Engineer: The target is a response regulator receiver domain-containing protein from Leeuwenhoekiella, possibly just one domain of it: MEQEVFIIDDDKVICKVHQYLIAHVLKTVTSIFVDAAEALDVIQKNSFSKGYLIYLDINMPELNGWEFIKQLERLKNPERFVIILVTSSVDVADKWKASQFECVKGYVEKPLTKAKLINLNW

The starting binder is a nanobody: EVQLVESGGGLVQAGGSLGLSCSASGLTFREYSMGWYRQAPGKQREFVARIGKFGAEKYADTVKGRFTISRDNAKNTVYLQMNSLKPEDTAVYYCSSERRRAPEYWGQGTLVTVSS

This is the structural model for those sequences.
């Protein structure tokens, strides 16, 4: 089973910064999406056995991070999704909300750093 | 086999402080929210504090400002620091590990007695 690494943030500059950091730490190829709906479309086209590690922003126009997660949970075999939230929010309510989703395995406050990535143990 | 083991209970005078800990084994600790509950004689078990897997804290109104929950994922341990203790805090304190918004596993409890 192959795992895809997705980076989803509506800010293209942030996506490129995160891609540089994540690709170097994980030693892997990553895909950037500035539109969460596009990432969802790609996932829906692929094999239900394919796994995804997704670095996801919360606050995005149209399809925000919370709605993206809810859509993934409705798909077949949702255990294949591993989500790391990477967000500017320090709100306790957002951290609590994130903890309610089983597929959400990390919550990282921006800016993303090498140290923060290593501390996630993915 | 999942095990939650509480420690740190004992006798303390009103106004004093006491620290509880709960060691967890047999589960992936970082993926669980952890909680503390208490049960006084003749009463139902009540919520005390909860800490989410990403560190968000929640407290019962009766302990807010006096109790602090924390966790150390490297040690698979959750803590409850209890300050300004009152006789009404006397109870058996239970650690819980929680998933899907509900307790799944419980410890055996540790007795805290607060004397006047």
């Amino acid at each position: 089973m192959e795992q895809e690494v997705f980076i989803i943030d509506d800010d293209k500059v942030i996506c490129k910064v995160h891609q540089y950091l994540i690709a170097h730490v994980l030693k892997t190829v990553t895909s950037i999406f500035v539109d969460a709906a596009e990432a969802l479309d790609v996932i829906q086209k692929n094999s239900f056995s394919k796994g995804y590690l997704i670095y996801l922003d919360i606050n995005m126009p149209e399809l925000n991070g919370w709605e993206f997660i809810k859509q993934l949970e409705r798909l077949k075999n949702p255990e294949r999704f591993v989500i790391i939230l990477v967000t500017s929010s320090v709100d306790v309510a957002d951290k609590w909300k994130a903890s309610q989703f089983e597929c959400v395995k990390g919550y990282v406050e921006k800016p993303l750093t090498k140290a923060k990535l290593i501390n996630l143990n993915w | 086999e999942v095990q939650l083991v509480e420690s740190g209970g004992g006798l303390v005078q009103a106004g004093g402080s006491l620290g509880l800990s709960c060691s967890a084994s047999g589960l992936t600790f970082r993926e669980y929210s952890m909680g503390w509950y208490r049960q006084a004689p003749g009463k139902q078990r009540e919520f005390v504090a909860r800490i989410g897997k990403f560190g968000a804290e929640k407290y019962a109104d009766t302990v807010k400002g006096r109790f602090t929950i924390s966790r150390d994922n490297a040690k698979n341990t959750v803590y409850l620091q209890m300050n300004s203790l009152k006789p009404e805090d006397t109870a058996v304190y239970y650690c819980s590990s929680e998933r899907r918004r509900a307790p799944e596993y419980w410890g055996q409890g540790t007795l805290v007695t607060v004397s006047s």

Where do they meet?

Analyst: At a patch of the target that includes helical residues such as K95, W96 and S99, the loop around E102 and K105, and strand residues G106 and Y107. All three of the binder's CDR loops take part. Numbering runs sequentially along each chain, without an antibody scheme. The structures are computed models, so every effect on binding is a prediction, not a measurement.

Engineer: Take the binder's R101->L, in CDR3. Would it help or hurt the predicted interaction?

Analyst: Neither, really. Arginine rests against the target's Q100, and leucine keeps that contact while also reaching W96. The positive charge seems dispensable, but the added nonpolar contact brings no clear gain. The starting design remains the running best.

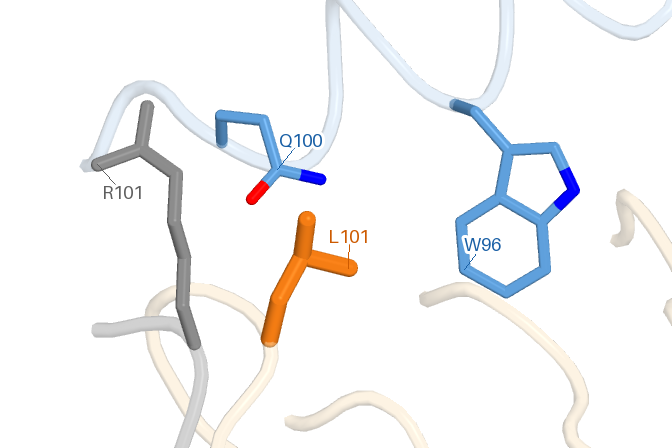
R101->L beside the target's W96 and Q100, with the old side chain gray, the new one orange and target residues blue. Only one of the repeated predictions is pictured each time, with dashes for its possible hydrogen bonds; the description keeps to bonds found in a majority of the models.

Engineer: True or false: F54->L, in CDR2, would cost the binder some predicted binding.

Analyst: True, binding is lost. The phenylalanine lies against the target's A98, S99 and the stretch from V104 to Y107. With leucine, the binder has no reliable placement. Leucine is hydrophobic too, so I infer that the ring's size and flat shape matter. F54 stays.

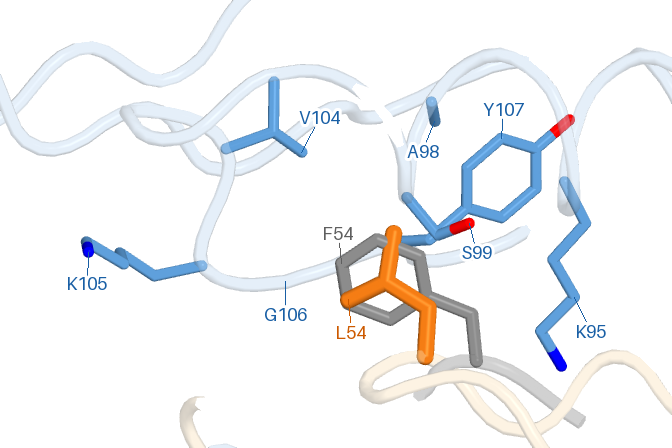
F54->L among target residues including A98, S99, V104 and Y107.

Engineer: Is predicted binding impaired by I51->M, also in CDR2?

Analyst: No, it's preserved. Isoleucine only grazes the target's W96, and so does methionine. Exchanging one hydrophobic side chain for another offers little with so marginal a contact, and the edit isn't kept.

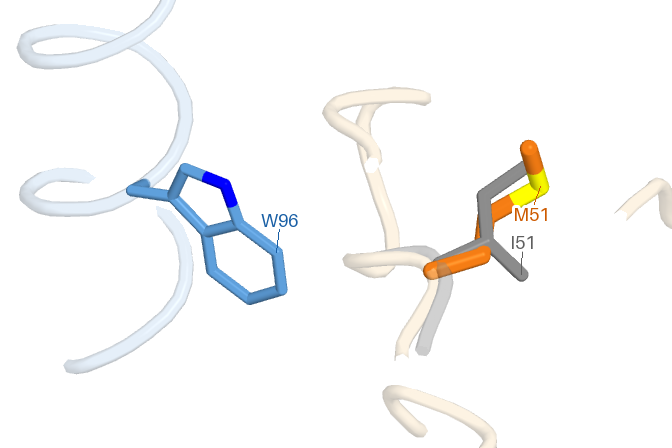
I51->M near the target's W96.

Engineer: Would F54->Y/A56->G strengthen the modelled grip?

Analyst: No, it weakens the grip severely. The first edit adds a hydroxyl to the ring, while the second removes a CDR2 methyl group that sits against the target's K95 and W96. The binding position becomes uncertain, and this step can't apportion blame. Neither edit is kept.

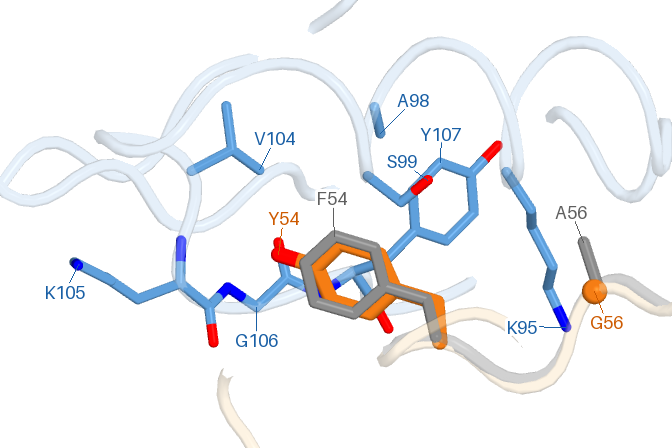
F54->Y/A56->G laid onto the earlier design's pose, near target residues including K95, A98, S99 and Y107.

Engineer: Would F54->W be expected to help or hurt?

Analyst: Hurt, badly. Tryptophan is still aromatic, yet the model can no longer place the binder with confidence. Its double ring may be too large for the space between the target's helix and strand. The running best is unchanged.

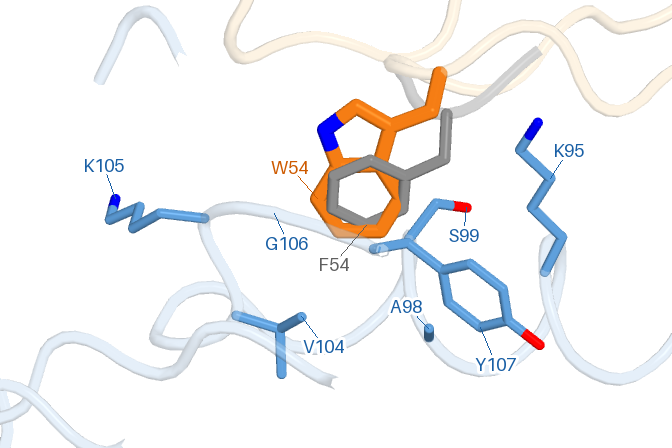
F54->W among target residues including A98, S99, V104 and Y107.

Engineer: True or false: F54->Y/R99->K would cost predicted binding.

Analyst: True, a great deal. The binder's R99, in CDR3, forms a salt bridge with the target's E102. Lysine keeps the charge, but this variant has no dependable pose in which to check the bridge. Tyrosine at 54 is common to both paired edits so far, which makes it a suspect. The pair is dropped.

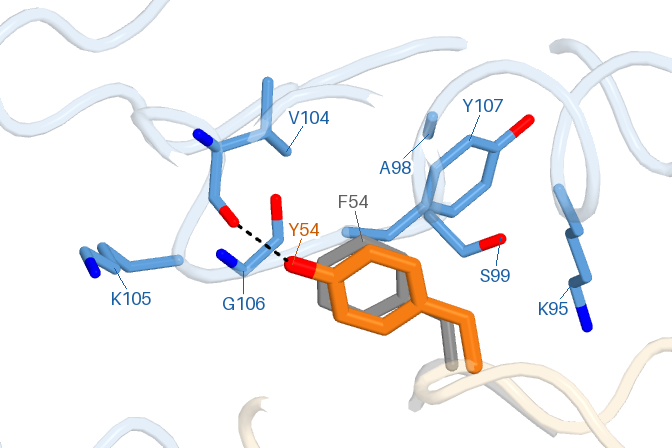
The F54->Y edit of this pair, among target residues including A98, S99, V104 and Y107.

Engineer: Is modelled binding impaired by S33->N, in CDR1?

Analyst: Not at all; it's enhanced. Serine brushes the target's W96 and S99, whereas asparagine brushes S99 and Q100. A longer side chain with an amide may suit those polar neighbors, though such faint contacts don't establish the cause. S33->N enters the running best.

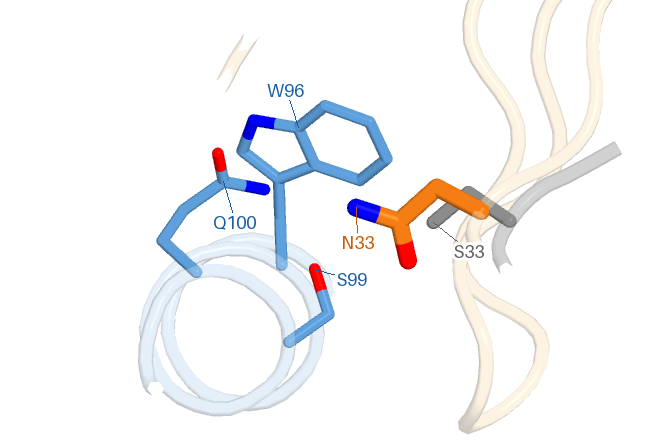
S33->N near the target's W96, S99 and Q100.

Engineer: Would R100->K, in CDR3, strengthen the predicted grip?

Analyst: No, binding stays roughly where it was. Arginine makes a salt bridge to the target's E102, while lysine only leans against that residue. Perhaps the binder's R99, which pairs with the same glutamate, makes the loss tolerable. R100 stays.

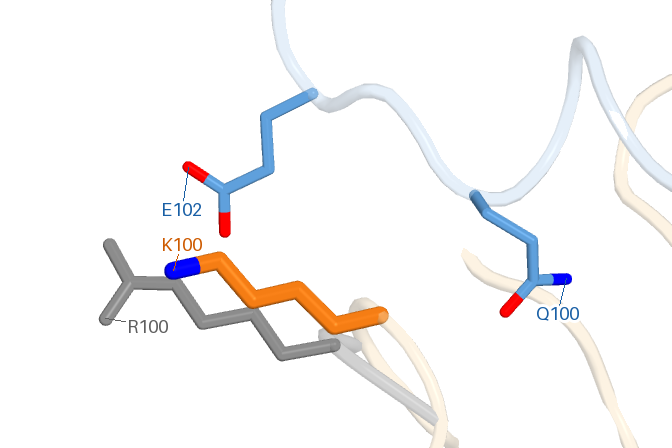
R100->K near the target's Q100 and E102.

Engineer: In the predictions, does K53->Y in CDR2 help or hurt?

Analyst: It hurts greatly. Lysine lies along the target's S99 and hydrogen-bonds to the backbone of F101 and V104. With tyrosine, no trustworthy arrangement emerges. A flexible chain ending in an ammonium group can donate to several backbone carbonyls at once, which a rigid phenol probably can't reproduce. K53 is retained.

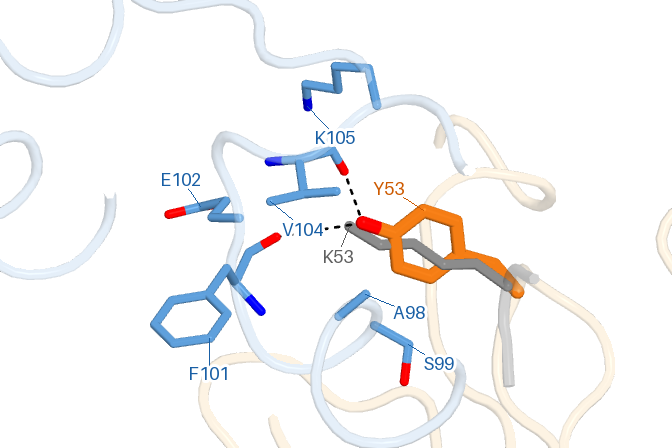
K53->Y near target residues including S99, F101 and V104.

Engineer: True or false: E31->A, in CDR1, would cost predicted binding.

Analyst: False; binding is retained. Glutamate touches the target's K105 and forms a salt bridge with it. Alanine makes no lasting contact, though the binder's R30 gains one with the target's N121. Either that compensates or the bridge is worth little, as is common for exposed ion pairs. The running best keeps E31.

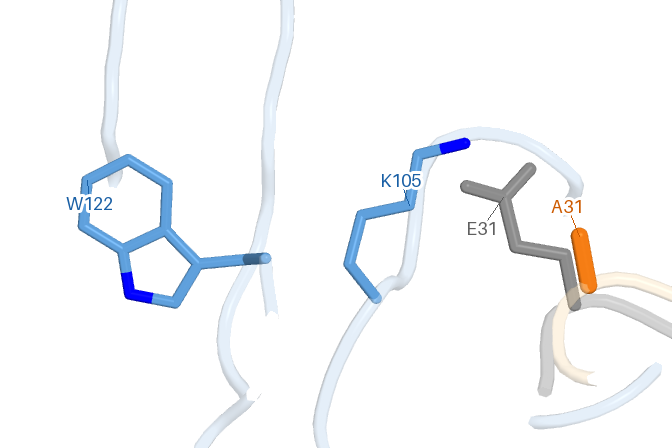
E31->A near the target's K105 and W122.

Engineer: Is predicted binding impaired by G52->L, in CDR2?

Analyst: Yes, heavily impaired. Glycine sits just within reach of the target's W96 and S99, and leucine leaves the binder without a convincing pose. There may be no room for its side chain, or the loop may need glycine's backbone freedom. G52 stays.

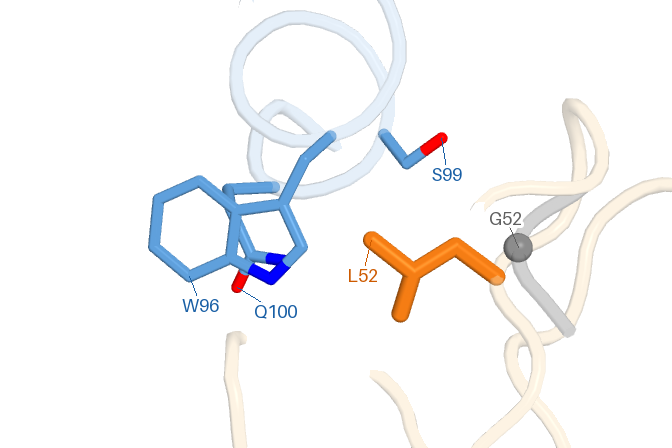
G52->L near the target's W96, S99 and Q100.

Engineer: Would F54->Y on its own strengthen the modelled grip?

Analyst: No, it weakens it drastically. Phenylalanine's broad contact gives way to an uncertain placement, so tyrosine could account for both earlier paired losses without help from the other edits. Its hydroxyl may clash or be buried without a partner. Together with leucine and tryptophan, it suggests a pocket closely fitted to phenylalanine, which stays.

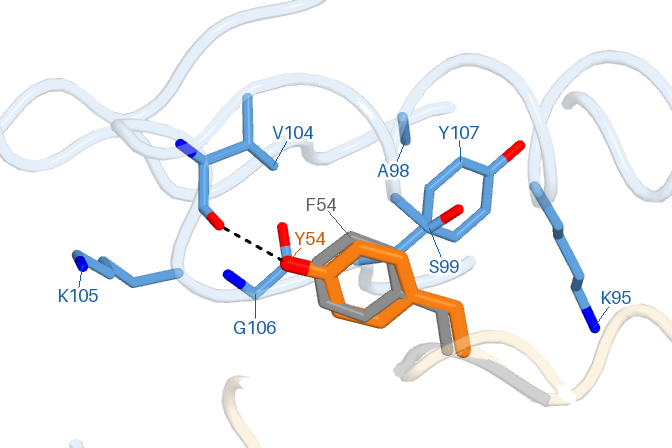
F54->Y among target residues including A98, S99, V104 and Y107.

Engineer: Would A56->Y help or hurt the predicted interaction?

Analyst: Hurt, by a wide margin. Alanine nestles against the target's K95 and W96, while tyrosine meets V92 and W96. The binder's R30 gains contact with the target's W122, but its K58 loses W96. Those distant changes suggest the large ring shifts how the binder sits. A56 remains.

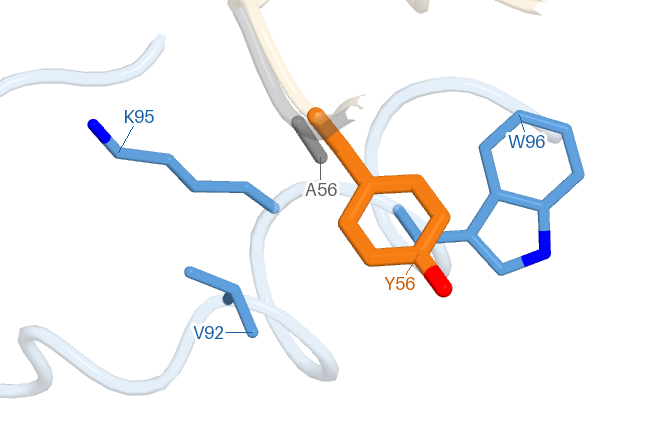
A56->Y near the target's V92, K95 and W96.

Engineer: True or false: E31->L/E98->D, in CDR1 and CDR3, would cost predicted binding.

Analyst: False; it gains binding. Leucine gives up the salt bridge but still rests on the target's K105, plausibly along its hydrocarbon stem. Neither acid at binder position 98 makes steady target contact. Meanwhile, the binder's R100 switches its salt bridge from the target's E102 to E73. Neither edit appears alone, so the credit is unassigned, and both join the running best.

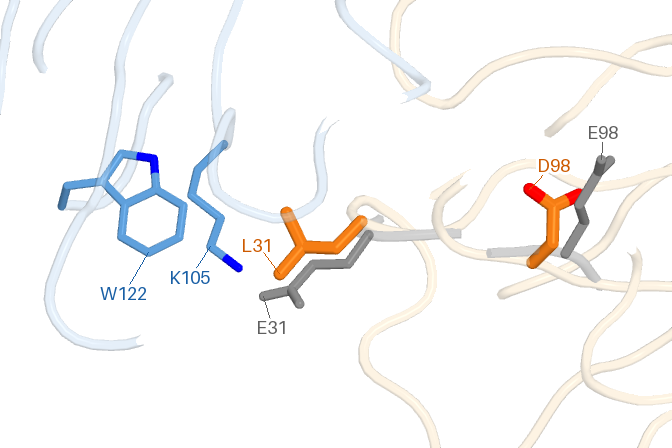
E31->L/E98->D, with the target's K105 and W122 drawn.

Engineer: Is predicted binding impaired by F54->L/A56->W?

Analyst: Yes, profoundly. The binder loses its well-defined position on the target. The pair removes the fitted ring at 54 and puts bulk where alanine meets the target's K95 and W96. That echoes the losses with F54->L and A56->Y, though tryptophan's own share is unknown. Neither edit carries forward.

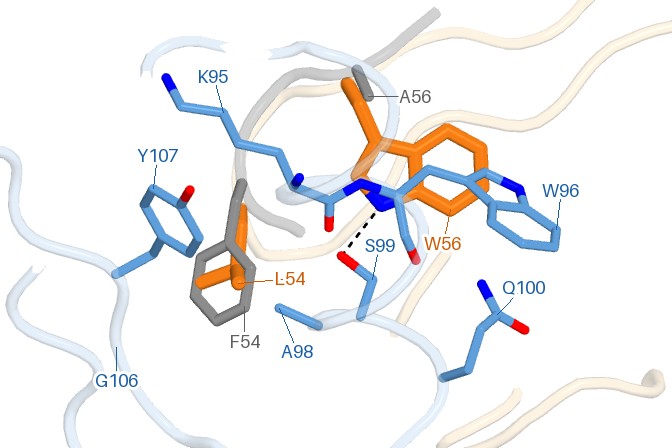
F54->L/A56->W near target residues including K95, W96, A98 and Y107.

Engineer: Would E57->Y, in CDR2, strengthen the modelled grip?

Analyst: Yes, it strengthens binding. Glutamate has no consistent contact with the target, and tyrosine just skims its W96. An aromatic neighbor for that tryptophan, or the removal of a negative charge, might help, but the contacts don't settle it. The edit is kept.

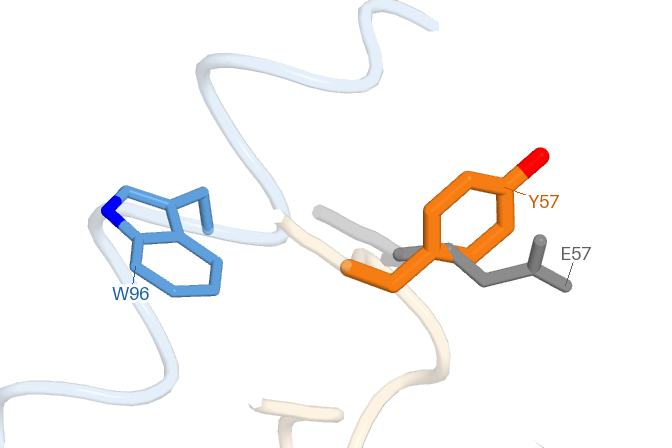
E57->Y near the target's W96.

Engineer: Which design comes out best overall?

Analyst: The one carrying E31->L/S33->N/E57->Y/E98->D: EVQLVESGGGLVQAGGSLGLSCSASGLTFRLYNMGWYRQAPGKQREFVARIGKFGAYKYADTVKGRFTISRDNAKNTVYLQMNSLKPEDTAVYYCSSDRRRAPEYWGQGTLVTVSS

It is predicted to bind far better than the start, with a confidently modelled interface. In it, the binder's N33 hydrogen-bonds to the backbone of the target's S99, and its R100 is again paired with the target's E102, so the E73 bridge doesn't persist.

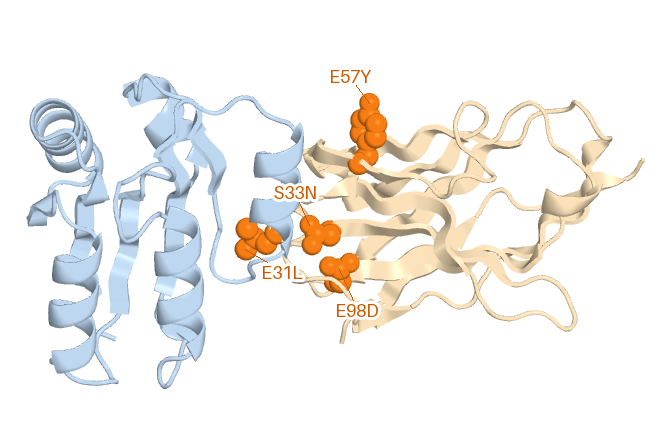
The whole final complex, with the target pale blue, the binder pale orange and side chains that differ from the start as orange spheres.

Engineer: So what does this target want from a binder?

Analyst: The predictions favor a precisely fitted CDR2. That means phenylalanine at 54 against the target's A98, S99 and V104 through Y107, and lysine at 53 bonding to the backbone of F101 and V104. They favor small residues nearby, glycine at 52 and alanine at 56, with the binder's R50 and K58 against the target's W96. In CDR3, arginines at 99 and 100 meet the target's E102, though lysine is tolerated at 100, as is leucine at 101.

The predicted gains come around that core: asparagine at 33 beside the target's S99, tyrosine at 57 near its W96, and leucine at 31 against its K105, paired with aspartate at 98. Avoid leucine, tyrosine or tryptophan at 54, tyrosine at 53, and bulk at 52 or 56.